# Redesigning a minibinder for [ribosomal protein bS18]-alanine N-acetyltransferase

The target is [ribosomal protein bS18]-alanine N-acetyltransferase from Betaproteobacteria.

Target sequence: MILRPVAYNELPELASLDARANRSPWSLFSYQQSASQPQHQIIGAYDEGGELLGACVFSQVLDEGEILQLCIRYEKQRNGYAYQLLEQICNDLREQQVNQIFLEVMVGNLAAINLYHKIGFNVISTRKNYYNVNGKYIDALVMAKQL

Starting binder sequence: DEEKREILKEILEEVIDAQNEIYDIIKEFLEKGNEPSESTPEVRKLYRFYKRLHRIKKFLIRIIDQ

Co-folded model of the target and the binder:
């Protein structure tokens, strides 16, 4: 698995991958807006043949980081790629003097919550009715990891 | 509807522009030799405003992407 920045012209493929991979996917528009922000990075995971396996969008401001979006190609899920990608990002941020990383996740997204716990994130608060999925409001967990 | 979503995208762009302006000011403080852990009360206050805009930005993205 090779990690590198996702190029701007790869964002349509990333958005298509995300749409199949997540219950709350980012649109191409959202990826493009993120790519225009200097504090954001979009890091992709690629196989030996150069196929995009997934990506993580994260930000860094001062000594804090945030995971904004994470997706792994649907057919490649449950192979440890998300774990490996996040672990490397956390290590890179630690080397850049980030001491805390945050994220938000839907309460019902048990697979993601379990992954984040395994990496060392812990729940620090709850945001009531944070998500609206087809008229149903769903809480978000705010999770943090100390680096 | 499509018209409402276009209005939200315009608002999102304004929020992003404001957030980037704050980030540029914070970055300038860091480039003057300040470390993240040594941020001044003024920089921390700017970061609080940055975070408020950040929450609005994420809210708008969630609505637009629905």
């Amino acid at each position: 698995m090779i990690l590198r920045p996702v190029a701007y012209n790869e964002l349509p493929e990333l958005a298509s991958l995300d749409a199949r991979a997540n219950r709350s996917p980012w649109s191409l528009f959202s990826y493009q807006q993120s790519a225009s922000q200097p504090q954001h990075q979009i890091i992709g995971a690629y196989d030996e043949g150069g196929e995009l396996l997934g990506a993580c969008v994260f930000s860094q401001v001062l000594d804090e980081g945030e995971i904004l979006q994470l997706c792994i190609r649907y057919e490649k899920q449950r192979n440890g790629y998300a774990y490996q990608l996040l672990e490397q990002i956390c290590n890179d941020l630690r080397e850049q003097q980030v001491n805390q990383i945050f994220l938000e996740v839907m309460v019902g997204n048990l697979a993601a919550i379990n992954l984040y716990h395994k990496i060392g994130f812990n729940v620090i608060s709850t945001r009531k009715n944070y998500y609206n999925v087809n008229g149903k409001y769903i809480d978000a967990l705010v999770m943090a990891k100390q680096l | 509807d499509e018209e409402k979503r276009e209005i939200l995208k315009e608002i999102l762009e304004e929020v992003i522009d404001a957030q980037n302006e704050i980030y540029d000011i914070i970055k300038e403080f860091l480039e003057k030799g300040n470390e993240p852990s040594e941020s001044t009360p003024e920089v921390r206050k700017l970061y609080r405003f940055y975070k408020r805009l950040h929450r609005i930005k994420k809210f708008l993205i969630r609505i637009i992407d629905q």

All structures and binding effects here are model predictions, so experiments might show something different.

## Tyr23Glu

For binding to the target, Tyr23Glu is predicted to be very harmful. Tyr23, in the binder's first helix, lies against the target's Pro38, Gln39 and Val61, whereas glutamate only grazes Gln39. A short, charged side chain is probably a poor substitute for a ring covering nonpolar proline and valine. The starting design remains the current lead.

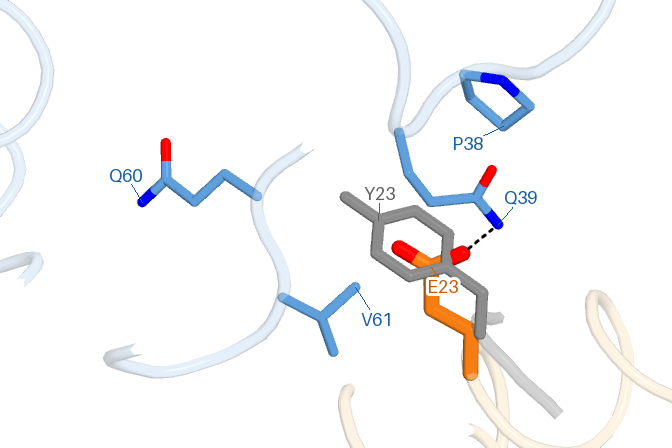
Tyr23Glu, with the old side chain in gray, the new one in orange, and target residues Pro38, Gln39, Gln60 and Val61 in blue. Only one of the repeated predictions is pictured each time, with dashes for its possible hydrogen bonds; the description keeps to bonds found in a majority of the models.

## Asp65Asn

With Asp65Asn, predicted affinity is essentially unaltered. At the end of the binder's second helix, Asp65 hydrogen-bonds to the target's Ser27, including its backbone, and to Ser30. Asparagine keeps only the Ser30 bond, which suggests that neither the negative charge nor the Ser27 contact is essential. The current lead stays.

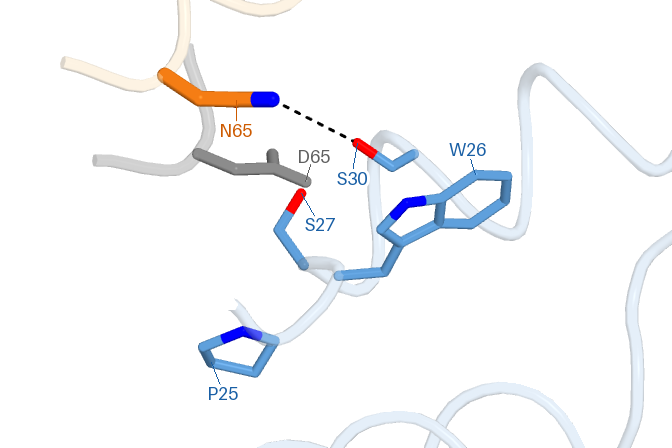
Asp65Asn beside target residues Pro25, Trp26, Ser27 and Ser30.

## Asn20Ala + Lys57Arg

The takeaway for Asn20Ala + Lys57Arg is that modelled binding holds steady. In the first helix, alanine gives up only faint contacts with the target's Ser36 through Gln39. In the second, Lys57 hydrogen-bonds to target Gln37 and His40, while arginine simply rests against Gln37. Those bonds appear dispensable, and neither replacement is kept.

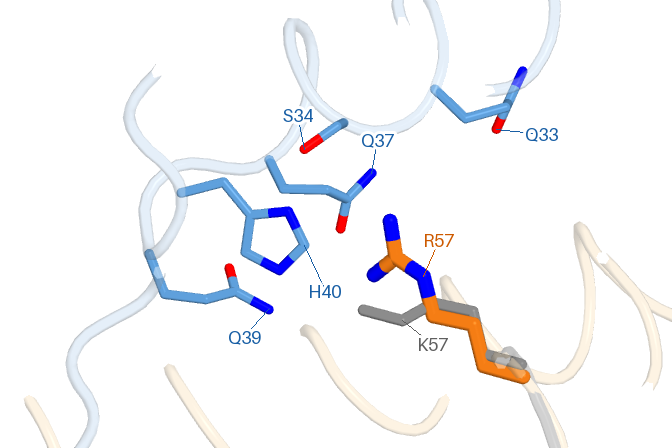
Lys57Arg with target residues Gln33, Ser34, Gln37, Gln39 and His40.

## Asn20Gln + Tyr50Asn

As a variant of the current lead, Asn20Gln + Tyr50Asn is predicted to be a weaker binder. Binder position 20 stays on the fringe of the interface. Tyr50, in the second helix, hydrogen-bonds to target Gln39 and sits against both it and Val61, but asparagine hardly reaches Val61. Losing the ring is the likelier cause, although the two effects cannot be separated. The mutant is dropped.

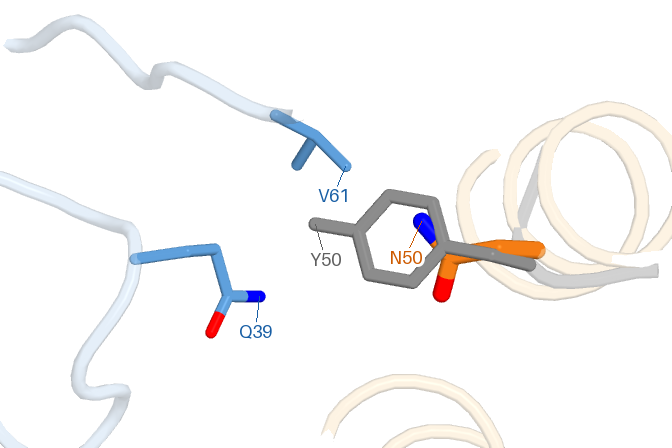
Tyr50Asn next to the target's Gln39 and Val61.

## Tyr50Thr + Gln66Tyr

Tyr50Thr + Gln66Tyr is expected to impair binding severely. Threonine at position 50 makes no lasting contact with the target, while the binder's last residue touches target Asn132 as either glutamine or tyrosine. Both mutants that shorten Tyr50 fare poorly, which points to a need for its reach, though each carries a second replacement. The current lead is unchanged.

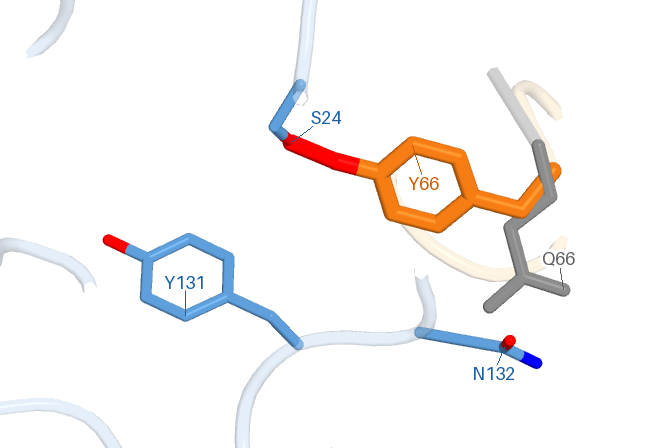
Gln66Tyr near target residues Ser24, Tyr131 and Asn132.

## Val43Ile + Tyr47Phe

When introduced into this binder, Val43Ile + Tyr47Phe improves predicted binding. Both sit in the second helix. Isoleucine keeps valine's contact with target Leu62 and offers an extra carbon. Phenylalanine keeps tyrosine's contacts with target Val61, Leu62 and Glu64 but loses the hydrogen bond to Glu64, which now forms a salt bridge with binder Lys51.

That bridge also appears in poorer mutants, so it is unlikely to explain the gain alone. A more hydrophobic surface around target Val61 and Leu62 may help, though neither replacement can take sole credit. This mutant becomes the current lead.

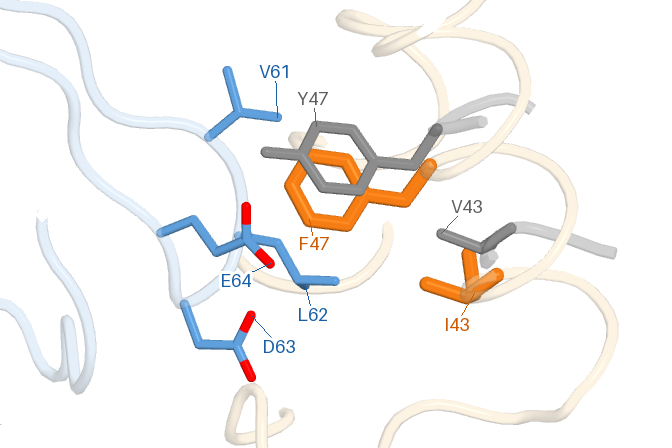
Val43Ile + Tyr47Phe with the target's Val61, Leu62, Asp63 and Glu64.

## Ile61Val

For binding to the target, Ile61Val is computed to be inconsequential. Isoleucine at this second-helix position only brushes target Ser30, and the smaller valine does the same. There seems to be little contact to lose, and the current lead keeps Ile61.

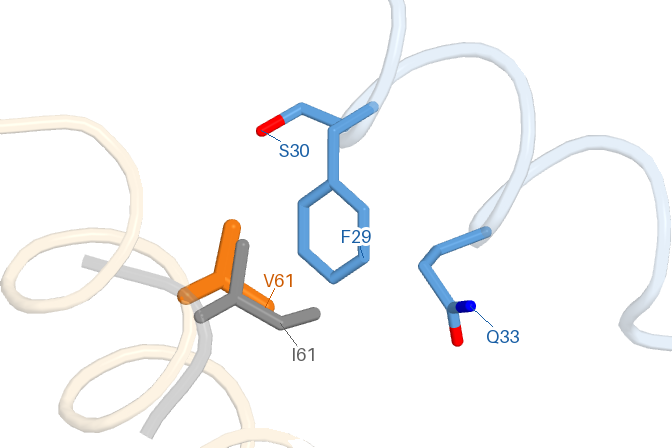
Ile61Val facing target residues Phe29, Ser30 and Gln33.

## Lys57Glu

With Lys57Glu, predicted affinity is improved. Both side chains hydrogen-bond to target Gln37, whose amide can accept a bond from lysine or donate one to glutamate. Elsewhere, binder Ile16 gains contact with Gln37, and binder Arg62 and Gln66 gain hydrogen bonds to the target's Tyr130 backbone and Asn132, respectively. Binder Ile26 loses touch with target Val61.

The local contacts do not explain why reversing the charge helps. Glu57 joins Ile43 and Phe47 in the current lead.

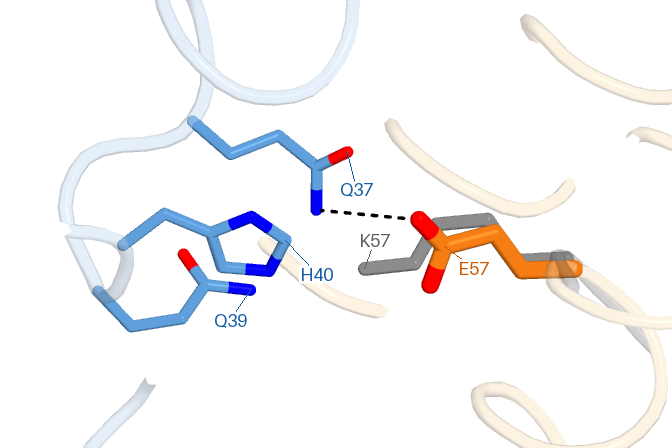
Lys57Glu alongside the target's Gln37, Gln39 and His40.

## Ile43Val + Asp65Glu

The takeaway for Ile43Val + Asp65Glu is that predicted binding stays about level. The restored valine still meets target Leu62, and glutamate preserves aspartate's hydrogen bonds to target Ser27 and Ser30. Both positions seem to tolerate a conservative swap, unless the effects cancel. Neither replacement is carried forward.

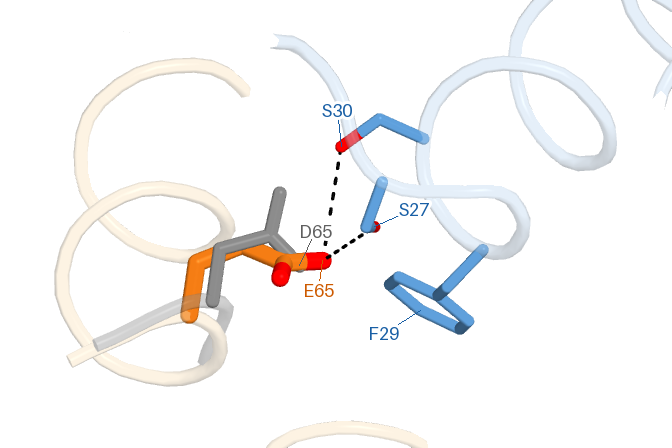
Asp65Glu with target residues Ser27, Phe29 and Ser30.

## Phe47His

As a variant of the current lead, Phe47His is modelled as an about equally effective binder. Histidine covers the same target residues, Val61, Leu62 and Glu64, and adds a hydrogen bond to the Val61 backbone. The cost of pulling a more polar ring out of water may offset that bond. Phe47 stays.

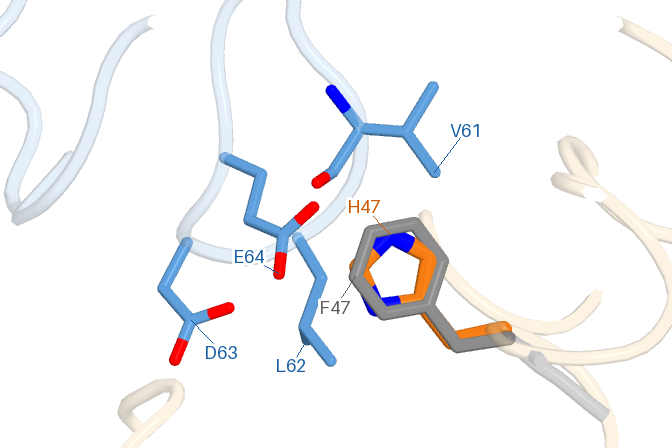
Phe47His beside target residues Val61, Leu62, Asp63 and Glu64.

## Leu12Arg + Arg62Gln

Leu12Arg + Arg62Gln is expected to impair binding. In the first helix, Leu12 makes a hydrophobic contact with target Phe29, while arginine turns to Ser30 and Gln33. In the second, Arg62 lies along target Tyr130 and hydrogen-bonds to it, while glutamine bonds to Ser24 and touches Tyr131 instead. Binder Ile64 also loses its contact with target Phe29. Either replacement could be responsible, and both are discarded.

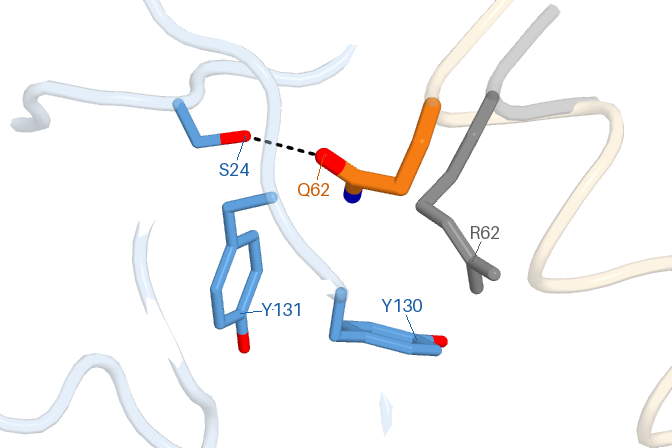
Arg62Gln among the target's Ser24, Tyr130 and Tyr131.

## Arg55Glu + Ile61Leu

When introduced into the current lead, Arg55Glu + Ile61Leu improves computed binding. Arg55, in the second helix, holds a positive charge near the target's Arg127. Glutamate turns that likely repulsion into a salt bridge, although it also sits near the target's acidic Glu66 and Glu104. Leucine, which branches farther from the backbone than isoleucine, settles against target Phe29 and Ser30, where Ile61 only skimmed the serine.

Better charge pairing, a closer fit or both could account for the gain. Both replacements enter the current lead.

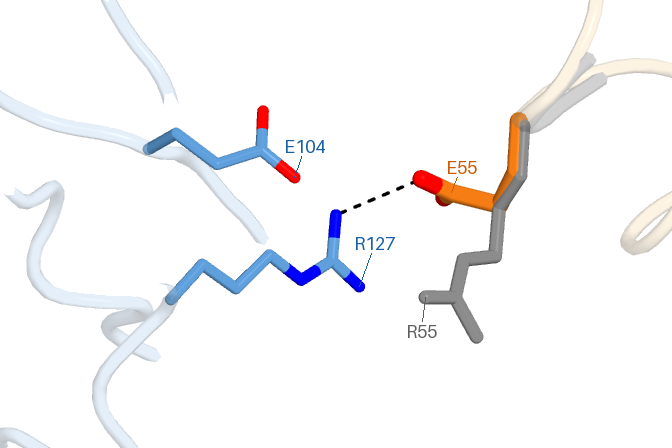
Arg55Glu near target residues Glu104 and Arg127.

## Leu12Tyr

For binding to the target, Leu12Tyr is predicted to be harmful. Tyrosine leaves target Phe29 and leans on Gln33. Arginine at this position also abandoned Phe29, and this single replacement strengthens the inference that leucine's compact, nonpolar contact matters. Leu12 stays.

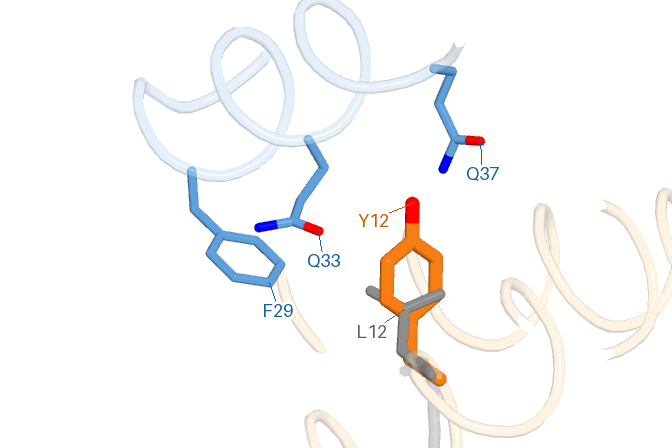
Leu12Tyr with the target's Phe29, Gln33 and Gln37.

## Phe47Asn + Glu55Tyr

With Phe47Asn + Glu55Tyr, modelled affinity is compromised. Asparagine retains contact with target Leu62 but loses the ring's hold on Val61 and Glu64. Tyrosine rests against target Arg127 but cannot replace glutamate's salt bridge. Either loss could explain the decline, and the current lead stands.

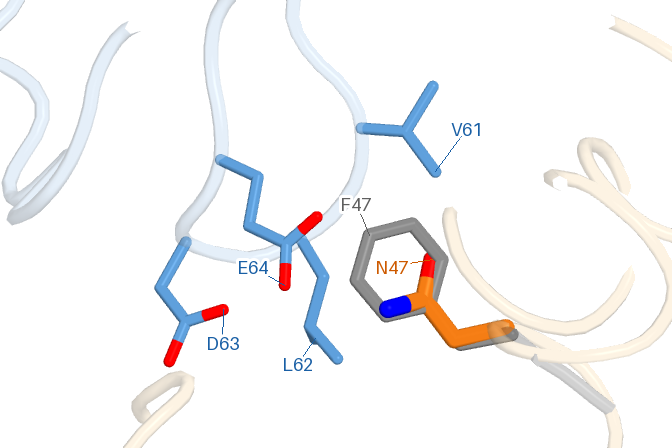
Phe47Asn next to target residues Val61, Leu62, Asp63 and Glu64.

## Lys4Ile + Ile64Leu

The takeaway for Lys4Ile + Ile64Leu is that computed binding holds steady. Position 4, early in the first helix, has no stable target contact with either side chain. Near the end of the second helix, leucine loosens Ile64's contact with target Phe29, perhaps at little cost because other binder residues also surround that ring. Neither replacement is adopted.

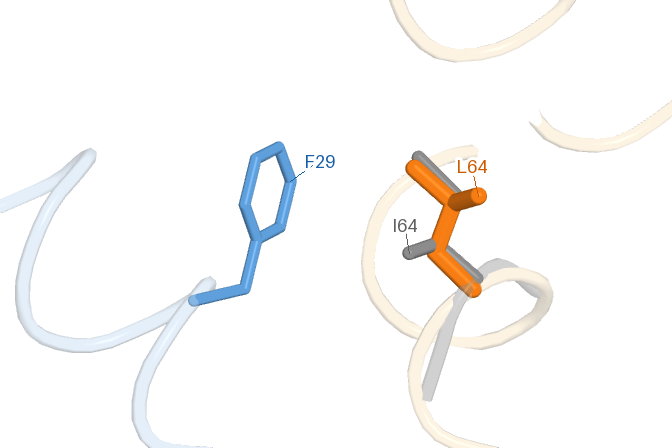
Ile64Leu beside the target's Phe29.

## Glu35Ser

As a variant of the current lead, Glu35Ser is predicted to bind about equally well. Position 35 lies in the loop between the binder's helices, where glutamate and serine alike make only glancing contact with target Gln97. The current lead keeps Glu35.

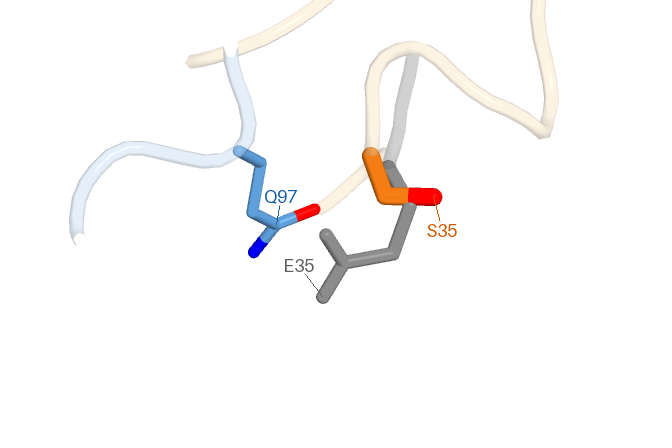
Glu35Ser near target residue Gln97.

## Lys58Leu + Asp65Met

Lys58Leu + Asp65Met is expected to impair binding sharply. Lys58, in the second helix, forms salt bridges with target Glu66 and Glu104, and leucine can form neither. Methionine trades Asp65's hydrogen bonds to target Ser27 and Ser30 for contact with Phe29.

The earlier tolerance at binder position 65 casts suspicion on the loss of Lys58. However, asparagine and glutamate both kept a serine bond, so methionine may share the blame. The mutant is set aside.

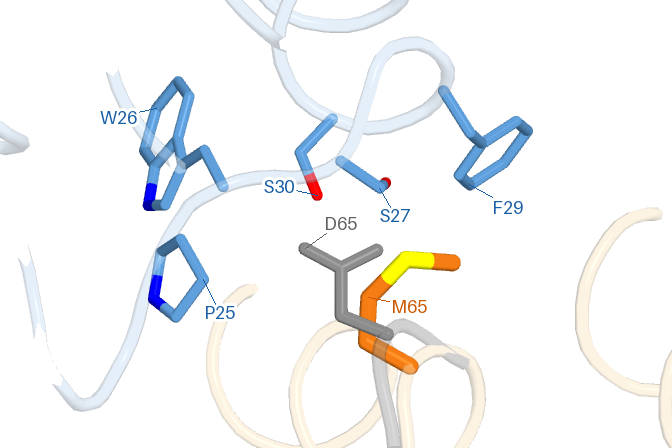
Asp65Met with target residues Pro25, Trp26, Ser27, Phe29 and Ser30.

## Glu35Lys

When introduced into this binder, Glu35Lys has no appreciable effect on predicted binding. Lysine loses even the faint contact with target Gln97. Acidic, neutral and basic side chains all perform similarly here, as suits a position at the edge of the interface. The current lead is retained.

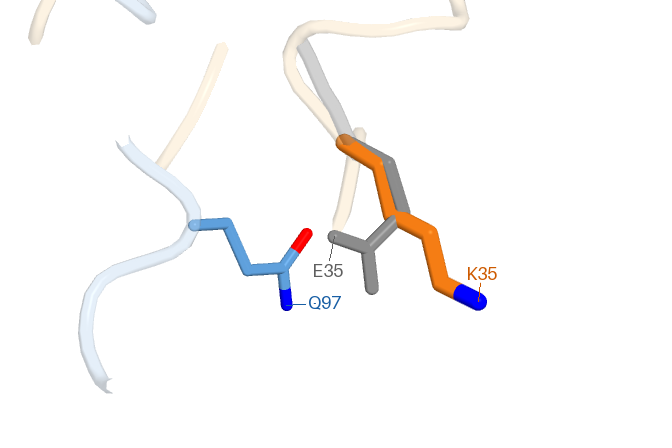
Glu35Lys shown with the target's Gln97.

## The resulting design

The best design overall carries Val43Ile + Tyr47Phe + Arg55Glu + Lys57Glu + Ile61Leu, all in the second helix. Its predicted binding is far better than that of the starting design, and its interface is modelled with confidence.

Final binder sequence: DEEKREILKEILEEVIDAQNEIYDIIKEFLEKGNEPSESTPEIRKLFRFYKRLHEIEKFLLRIIDQ

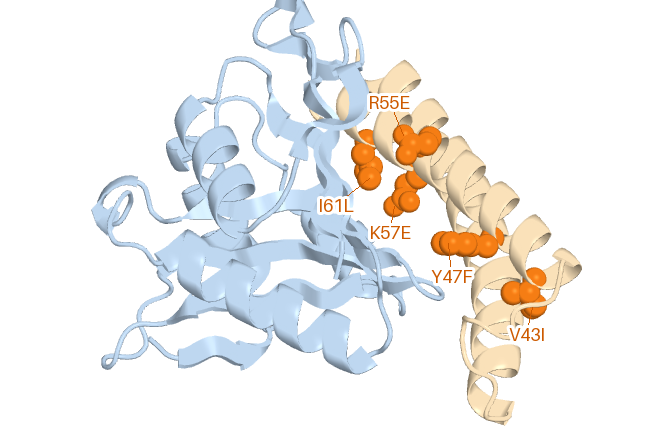
The whole final complex, with the target in pale blue, the binder in pale orange and the side chains that differ from the start as orange spheres.

## What this target wants from a binder

The predictions favor aromatic and hydrophobic cover for the target's Pro38, Gln39, Val61 and Leu62. The binder supplies it with tyrosines at 23 and 50, a phenylalanine or histidine ring at 47, and isoleucine or valine at 43. Around target Phe29 they favor aliphatic side chains, most clearly binder Leu12, accompanied in the best design by Leu61 and Ile64.

Among the polar contacts, the favored design pairs binder Lys58 with target Glu66 and Glu104, and binder Glu55 with target Arg127. Binder Arg62 bonds to target Tyr130, and a hydrogen-bonding side chain at 65 meets target Ser30. Much of this evidence comes from double mutants, but the preference for glutamate over lysine at 57, facing target Gln37, rests on a single replacement.

The predictions argue against swapping the binder's rings at 23, 47 and 50 for small polar or charged side chains, putting bulkier residues at 12, or making 58 and 65 hydrophobic together. They show little to gain at peripheral positions such as 4 and 35.